# A nanobody against an AraC/XylS-type helix-turn-helix protein

An arginine stood on one of the target's helices, a long, positively charged side chain beside a stretch of aromatic and aliphatic surface. It belonged to an HTH araC/xylS-type domain-containing protein from Pseudoalteromonas, and the sequence used may represent just one domain of that protein. The binder was a nanobody (VHH) of 123 residues. Every structure and outcome described here was computed, and none was measured.

Target sequence: MLSLFKGVDSAAVLFIAKVDKVLNCLYSDASLSVSQLAKKVALSERQLHRKLTSVAAVTPNEYIRQYRLFQSLPMLRQGSSISQVSHEVGFNSPAYFSACFKKQFSMTPKQYVQSTSDTEG

Starting nanobody sequence: QVQLQESGGGLVQAGSSLRLACAATGSLSFIDNIGWYRQAPGKQRGMVAIITSNGNTTYADSVKGRFTISRDNAKNTVYLQMNSLKPEDTATYYCHADVFLLKGTGWQLRQYWGQGTQVTVSS

In silico complex, binder last:
């Protein structure tokens, strides 16, 4: 679903689509490993790392984390607690989730939810 | 930059229907999590419905079965069909969206709000 790689060739788009399809099924499992992801997309860990770095400029672990953080956004808007959302998207700790969220989006989950009065560019 | 333009509000009698539209315009690369929120006088702004780019939808309990959110990807427009309107649905309805820009290895997240459209339901 993250077809954000404008101008990328069709092989790279198909690769990202394959990775995203696997993550859609597995992202909520906190025990998901890079090894498991690589196996599901029929690559070695080294091949997966190389391809994700080439296409998306991230390591496999970073891609998994980003995917989980993106999934959290509509869940937060529904009014689920930060703790509940963190676990539903596969983080082991709400504190770590919030730190990663802030690093990724430059705002905390609380700020994201409360943005009805604060989002001016 | 992105602009969200709402339309379709008005004054109607209870039991009537209205269809709100939110048109997104701009040159930004990725928009998602488009939704409708409403705020009645003296109350906090609350989520009404959200639709994601892959078509998943979420509704507030108070509108389930009466309201339907849908998206026309070709027009970058999101609709809220509001049926069986009640006086309790009276509010200013706002469109909101997430917009993502890739910056280095991270995503810059920006949020946009429309100006709001008034829906008034009389008994």
């Amino acid at each position: 679903m993250l077809s954000l790689f404008k101008g990328v060739d069709s092989a790279a788009v198909l690769f990202i689509a394959k990775v995203d399809k696997v993550l859609n099924c597995l992202y909520s499992d906190a025990s998901l490993s890079v090894s498991q992801l690589a196996k599901k997309v029929a690559l070695s860990e080294r091949q997966l790392h190389r391809k994700l770095t080439s296409v998306a400029a991230v390591t496999p672990n970073e891609y998994i984390r980003q995917y989980r953080l993106f999934q959290s956004l509509p869940m937060l808007r529904q009014g689920s607690s930060i703790s509940q959302v963190s676990h539903e998207v596969g983080f082991n700790s709400p504190a770590y989730f919030s730190a990663c969220f802030k690093k990724q989006f430059s705002m905390t989950p609380k700020q994201y939810v409360q943005s009805t009065s604060d989002t001016e560019g | 930059q992105v602009q969200l333009q709402e339309s379709g509000g008005g004054l109607v009698q209870a039991g009537s229907s209205l269809r709100l539209a939110c048109a997104a315009t701009g040159s930004l690369s990725f928009i998602d999590n488009i939704g409708w929120y409403r705020q009645a006088p003296g109350k906090q702004r609350g989520m009404v419905a959200i639709i994601t780019s892959n078509g998943n939808t979420t509704y507030a309990d108070s509108v389930k079965g009466r309201f339907t959110i849908s998206r026309d990807n070709a027009k970058n427009t999101v609709y809220l069909q509001m049926n069986s309107l009640k006086p309790e649905d009276t509010a200013t309805y706002y469109c909101h969206a997430d917009v993502f820009l890739l910056k280095g290895t991270g995503w810059q997240l920006r949020q946009y709000w429309g100006q709001g459209t008034q829906v008034t339901v009389s008994s």

Residues are numbered sequentially along each chain, not by an antibody scheme. In the starting model the arginine, Arg77, formed hydrogen bonds with His96 and Gln111 of the nanobody's CDR3. From the same loop, Phe100, Trp107 and Leu109 covered a patch made of the target's Leu4, Phe70, Leu73, Phe105, Met107 and Tyr112. CDR2 and the framework lay along the target's Pro74, Arg77, Gln78 and Thr116.

Each trial made one substitution in the nanobody and was compared with the reference, meaning the best design up to that point.

## CDR1 and CDR3 around the hydrophobic patch

The first trial changed aspartate 32 to isoleucine, in CDR1, and the result was inferior by the score. Asp32 had only grazed the target's Met1, whereas Ile32 lay against the target's Phe70, a reasonable partner for a hydrocarbon side chain. The pose shifted, however. The nanobody's Ile31 and Ile34 picked up contacts near the target's N terminus, while its Phe30 and Trp107 left the target's Leu4 and its Phe100 left Leu73. The new packing apparently did not repay the disturbance to these aromatic side chains. The starting design remained the reference.

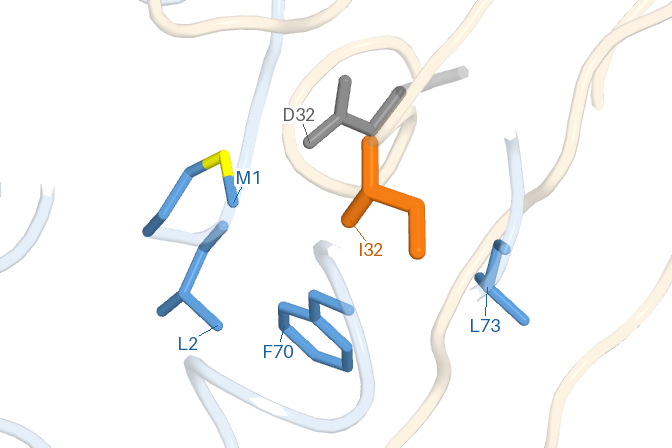
Aspartate 32 to isoleucine near the target's Met1, Leu2, Phe70 and Leu73, with the old binder laid onto the new pose, the old side chain in gray, the new one in orange and target residues in blue. Dashes in these pictures mark polar contacts in a single prediction; the description keeps to bonds found in a majority of the models.

Glutamine 108 to lysine, in CDR3, was predicted to be advantageous. Neither side chain held a steady contact with the target. Elsewhere, the nanobody's Ile50 stopped packing against the target's Arg77, and its Gln111 lost a hydrogen bond to the target's Ser115. The substitution added a positive charge, but the contacts did not explain the gain. Lys108 was carried forward in the new reference.

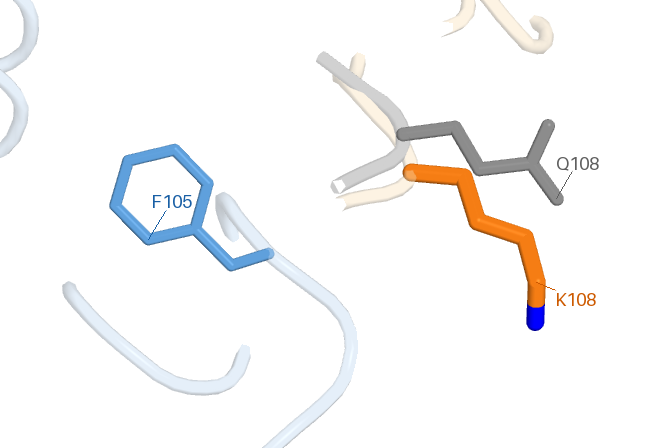
Glutamine 108 to lysine, shown with the target's Phe105.

Replacing aspartate 98 with leucine, also in CDR3, was predicted to be severely damaging. Asp98 had rested against the target's Tyr112 and formed a hydrogen bond with it. Leucine has a similar branched outline but no polar atoms in its side chain, so it could not continue that bond. The variant could not be placed on the target with confidence, which left no reliable new contacts to examine. A polar group at this position seemed important, and Asp98 was retained.

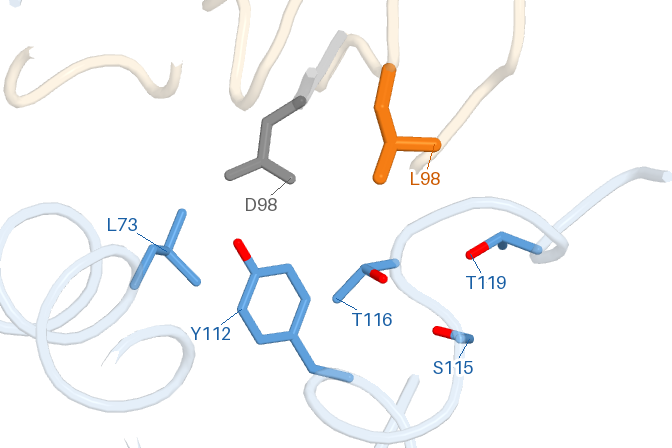
Aspartate 98 to leucine, shown with the target's Leu73, Tyr112, Ser115, Thr116 and Thr119.

With leucine 102 changed to arginine, the design was superior by the score. Leu102, in CDR3, had found no lasting partner on the target. Arg102 formed a hydrogen bond with the backbone of the target's Ala56, at the end of a helix. Backbone carbonyls at helix ends often have bonding capacity to spare, and arginine carries its donors on a long, flexible stem. That extra attachment was the likely source of the gain, and Arg102 joined Lys108 in the reference.

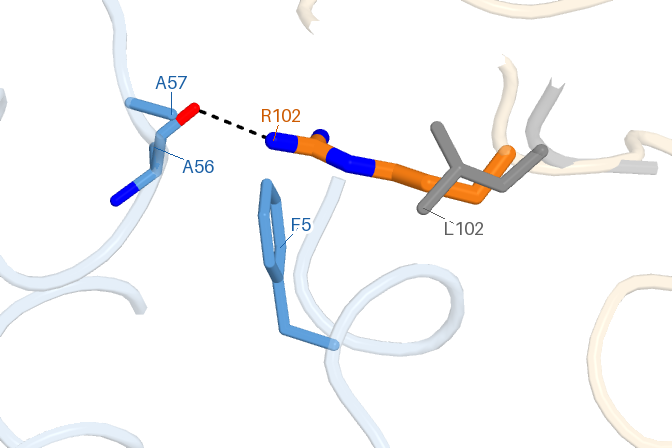
Leucine 102 to arginine, shown with the target's Phe5, Ala56 and Ala57.

## The surface around the target's Arg77

In CDR2, isoleucine 50 to phenylalanine gave a design far inferior by the score. In the reference, Ile50 lay against the target's Pro74. The larger ring touched Pro74, Arg77 and Gln78, and the pose shifted around it. The target's Arg77 gained a salt bridge with the nanobody's Asp98 and a hydrogen bond with the backbone of its Asn33, but lost the bond with Gln111. The nanobody's Asn33 also came off the target's Pro74, and its Met47 came off Gln78. The ring probably needed more room than this spot offered, so its wider contact came at its neighbours' expense. Ile50 stayed.

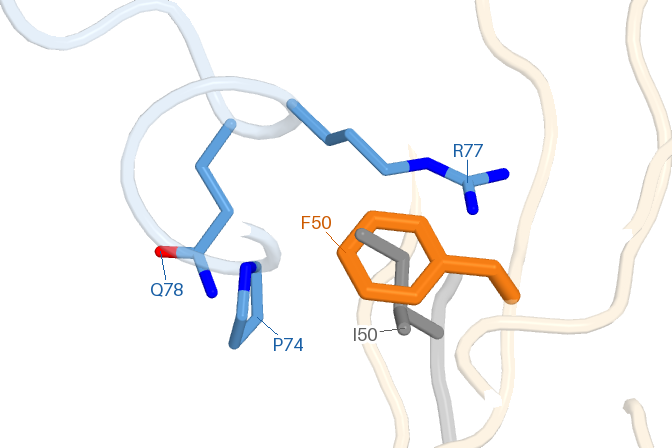
Isoleucine 50 to phenylalanine, shown with the target's Pro74, Arg77 and Gln78.

The next trial, glutamine 111 to aspartate in CDR3, was predicted to be damaging. Gln111 had formed a hydrogen bond with the target's Arg77 and packed against its Tyr112. An acid might seem a natural partner for that arginine, but Asp111 made no steady contact with the target, and the nanobody adopted a different pose. Aspartate is shorter than glutamine and lacks its amide donor, and either difference could have undone the original arrangement. The substitution was dropped.

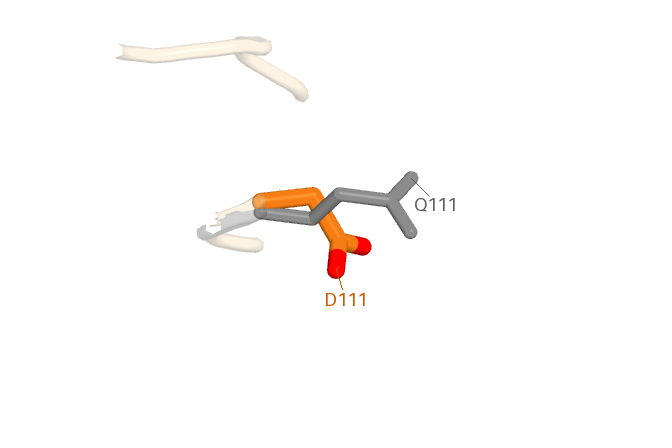
Glutamine 111 to aspartate, with the old binder laid onto the new pose and no target residue near enough to be drawn.

Aspartate 98 to glutamate was predicted to be advantageous. Glu98 kept both the hydrogen bond and the packing that aspartate had made with the target's Tyr112, and it added a salt bridge with Arg77. One more methylene group apparently let the carboxylate serve both partners. Together with the leucine trial, this suggested that the position called for an acid of sufficient reach.

The pose shifted as well, so the salt bridge may not have accounted for the whole gain. The nanobody's Asp32 formed a hydrogen bond with the target's Ser3, its Asn54 formed one with Tyr67, and its Tyr37 traded packing against Arg77 for packing against Thr116. The nanobody's Phe30 and Asn33 gave up contacts with the target's Leu4 and Pro74, respectively. The reference now carried Glu98, Arg102 and Lys108.

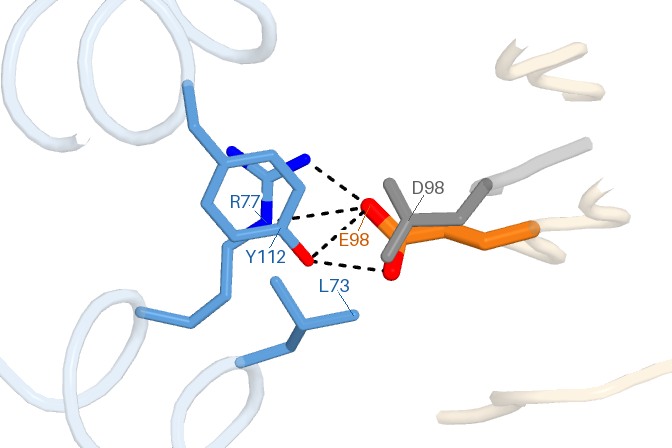
Aspartate 98 to glutamate, shown with the target's Leu73, Arg77 and Tyr112.

## The target's N terminus and Pro74

Serine 29 to phenylalanine, in CDR1, was predicted to be tolerated, scoring about level with the reference. Ser29 had no regular contact with the target, while Phe29 settled against the target's Leu2. The two hydrophobic side chains were chemically well matched, but a contact so near the end of the target chain may have been too peripheral to matter. The reference kept its serine.

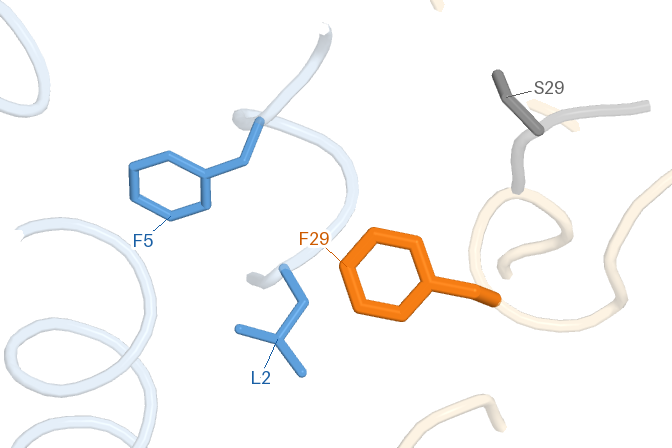
Serine 29 to phenylalanine near the target's Leu2 and Phe5, with the old binder laid onto the new pose.

Next door, leucine 28 to arginine left the score essentially unchanged. Leu28 had not engaged the target steadily. Arg28 formed a hydrogen bond with the target's Lys6, but did so through its own backbone, so the bond made no direct use of the new charged group. The substitution was not carried forward.

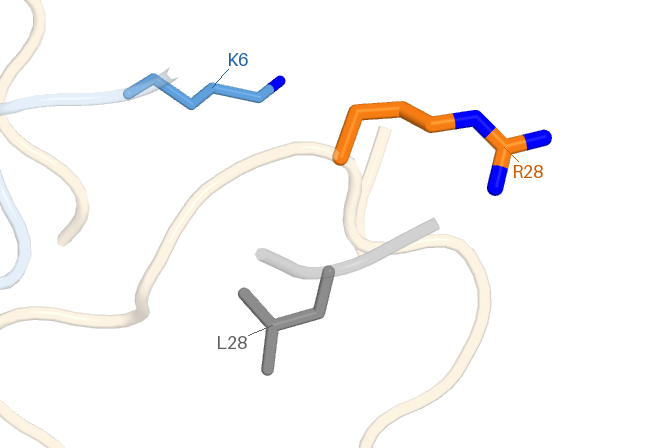
Leucine 28 to arginine, shown with the target's Lys6.

Back in CDR2, isoleucine 50 to leucine proved inferior by the score. Ile50 by now packed against both Pro74 and Arg77 of the target, and Leu50 did the same. The visible loss lay elsewhere, in the hydrogen bond between the nanobody's Asn54 and the target's Tyr67. Leucine matches isoleucine in size but branches one carbon farther from the backbone. That change of shape may have altered how CDR2 sat, suggesting that volume alone did not define the fit. Isoleucine was kept.

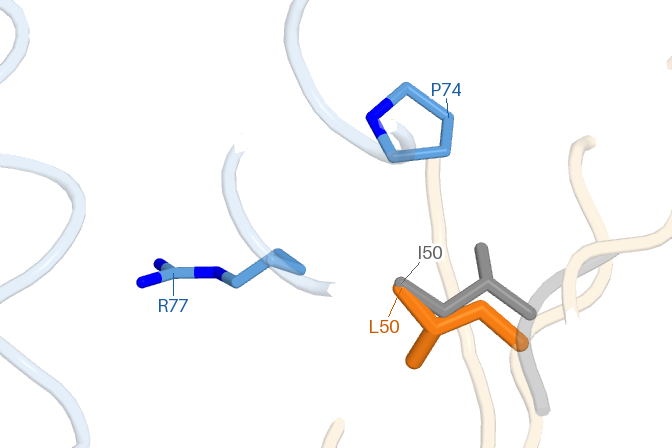
Isoleucine 50 to leucine, shown with the target's Pro74 and Arg77.

Changing phenylalanine 30 to methionine, in CDR1, was predicted to be tolerated, with no clear gain or loss. Phe30 had leaned on the target's Ser3, and the more flexible Met30 leaned on Lys6 instead. One contact at the rim was exchanged for another, and the aromatic ring seemed dispensable here. With nothing gained, Phe30 remained in the reference.

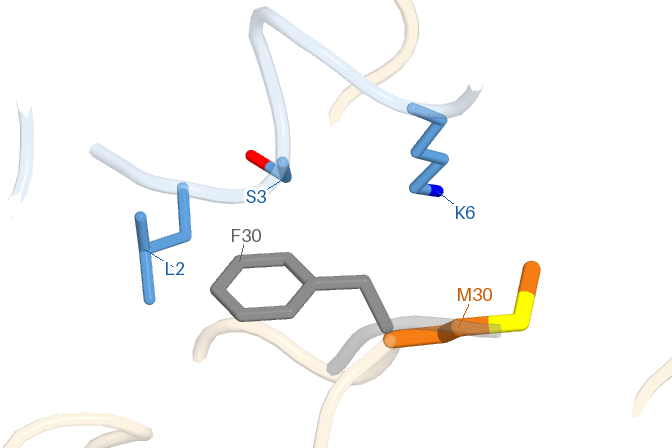
Phenylalanine 30 to methionine, shown with the target's Leu2, Ser3 and Lys6.

## The three CDRs across the site

Arginine 102 to methionine, in CDR3, was predicted to be damaging. In the reference, Arg102 packed against the target's Leu4 as well as bonding to the backbone of Ala56. Met102 held neither contact. Methionine is long and flexible too, but its side chain cannot donate a conventional hydrogen bond. Since the original leucine had also failed to engage the target, the polar tip of arginine was probably what held this side chain in place. Arg102 was retained.

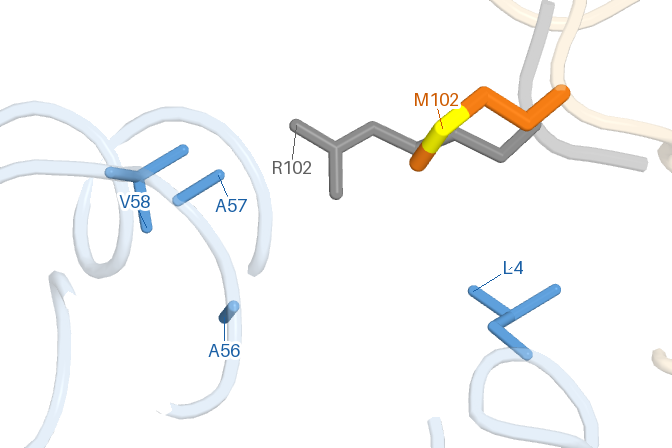
Arginine 102 to methionine, shown with the target's Leu4, Ala56, Ala57 and Val58.

When isoleucine 50 was changed to tyrosine, the design was markedly inferior by the score. Tyr50 kept the contact with the target's Arg77 but lost the one with Pro74. Hydrogen bonds disappeared from the nanobody's Asp32, Asn54 and Asn56, which had reached the target's Ser3, Tyr67 and Asn24, respectively. In their place, Asp32 packed against the target's Leu4, and the framework's Gln39 and Arg45 met the target near its C terminus. As with phenylalanine, a ring seemed too bulky for the position, and the reference was unchanged.

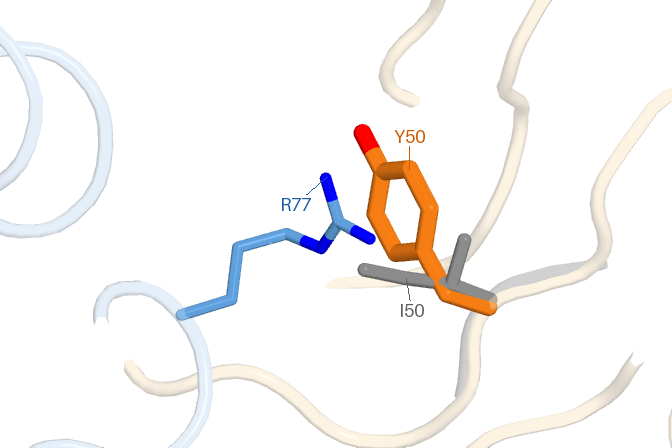
Isoleucine 50 to tyrosine beside the target's Arg77, with the old binder laid onto the new pose.

In CDR1, aspartate 32 to arginine was predicted to be strongly damaging. Asp32 had been forming a hydrogen bond with the target's Ser3, and with arginine the modelling produced no trustworthy pose. The substitution reversed the charge and greatly lengthened the side chain, and the trial could not separate these effects. Isoleucine had also fared poorly here in the starting design, which was consistent with a preference for a small polar residue. Asp32 stayed.

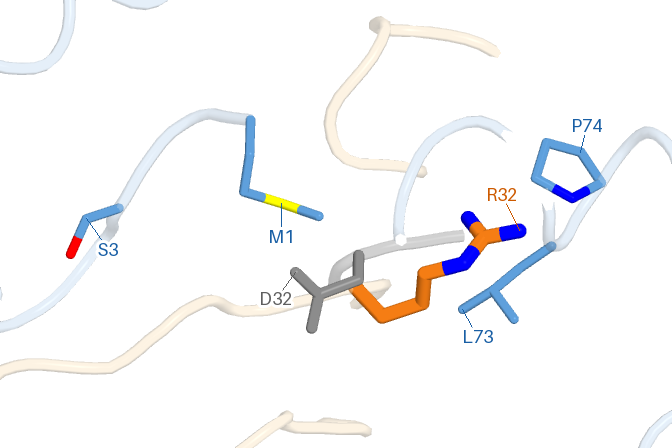
Aspartate 32 to arginine, shown with the target's Met1, Ser3, Leu73 and Pro74.

Phenylalanine 100 to valine, in CDR3, came out far inferior by the score. Phe100 had spanned the target's Phe70, Leu73 and Phe105. In a shifted pose, Val100 still touched Phe70 but lost Leu73 and Phe105, packing instead against the target's Leu4 and bonding through its backbone to Ser3. The nanobody's Gln111 also regained a hydrogen bond with the target's Arg77. Valine is hydrophobic but much smaller, and these additions apparently could not make up for leaving the patch underfilled. Phe100 was kept.

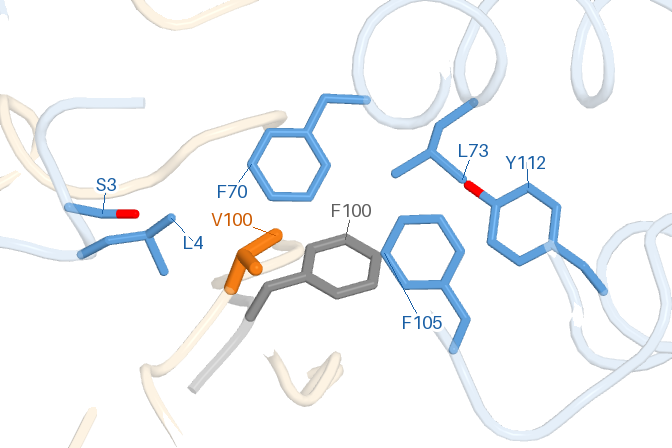
Phenylalanine 100 to valine, shown with the target's Ser3, Leu4, Phe70, Leu73, Phe105 and Tyr112.

## The interface as a whole

The best design carried aspartate 98 to glutamate, leucine 102 to arginine and glutamine 108 to lysine, all in CDR3. It was far superior to the starting nanobody by the score, and its interface was predicted with confidence.

Final nanobody sequence: QVQLQESGGGLVQAGSSLRLACAATGSLSFIDNIGWYRQAPGKQRGMVAIITSNGNTTYADSVKGRFTISRDNAKNTVYLQMNSLKPEDTATYYCHAEVFLRKGTGWKLRQYWGQGTQVTVSS

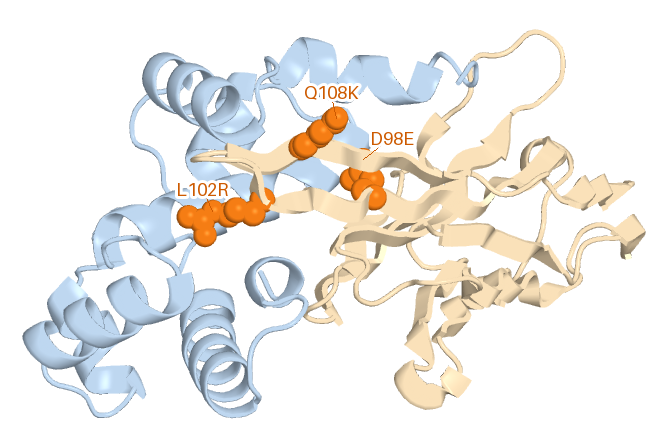
The whole final complex, with the target in pale blue, the nanobody in pale orange and the side chains that differ from the start as orange spheres.

The predictions favored a large hydrophobic centre with polar groups of the right length around it. The nanobody's Phe100 covered the target's Phe70, Leu73 and Phe105, flanked by Trp107 and Leu109, which were never varied. Binder position 98 did best with glutamate, which linked the target's Arg77 and Tyr112. Position 102 did best with arginine, a long donor that reached the backbone of the target's Ala56. Isoleucine was preferred at binder position 50, against the target's Pro74 and Arg77, as were aspartate at 32, by the target's Ser3, and glutamine at 111, which ended up bonded to the target's Ser115. Lysine at 108 was favored without an evident reason.

The predictions weighed against rings or even leucine at binder position 50, leucine at 98, shrinking Phe100 to valine, hydrophobic side chains at 102, aspartate at 111, and isoleucine or arginine at 32. The substitutions tried at positions 28 to 30 made little difference. Added contacts were favored where they built on the packing of Phe100 and the polar links around it, and not where they displaced them.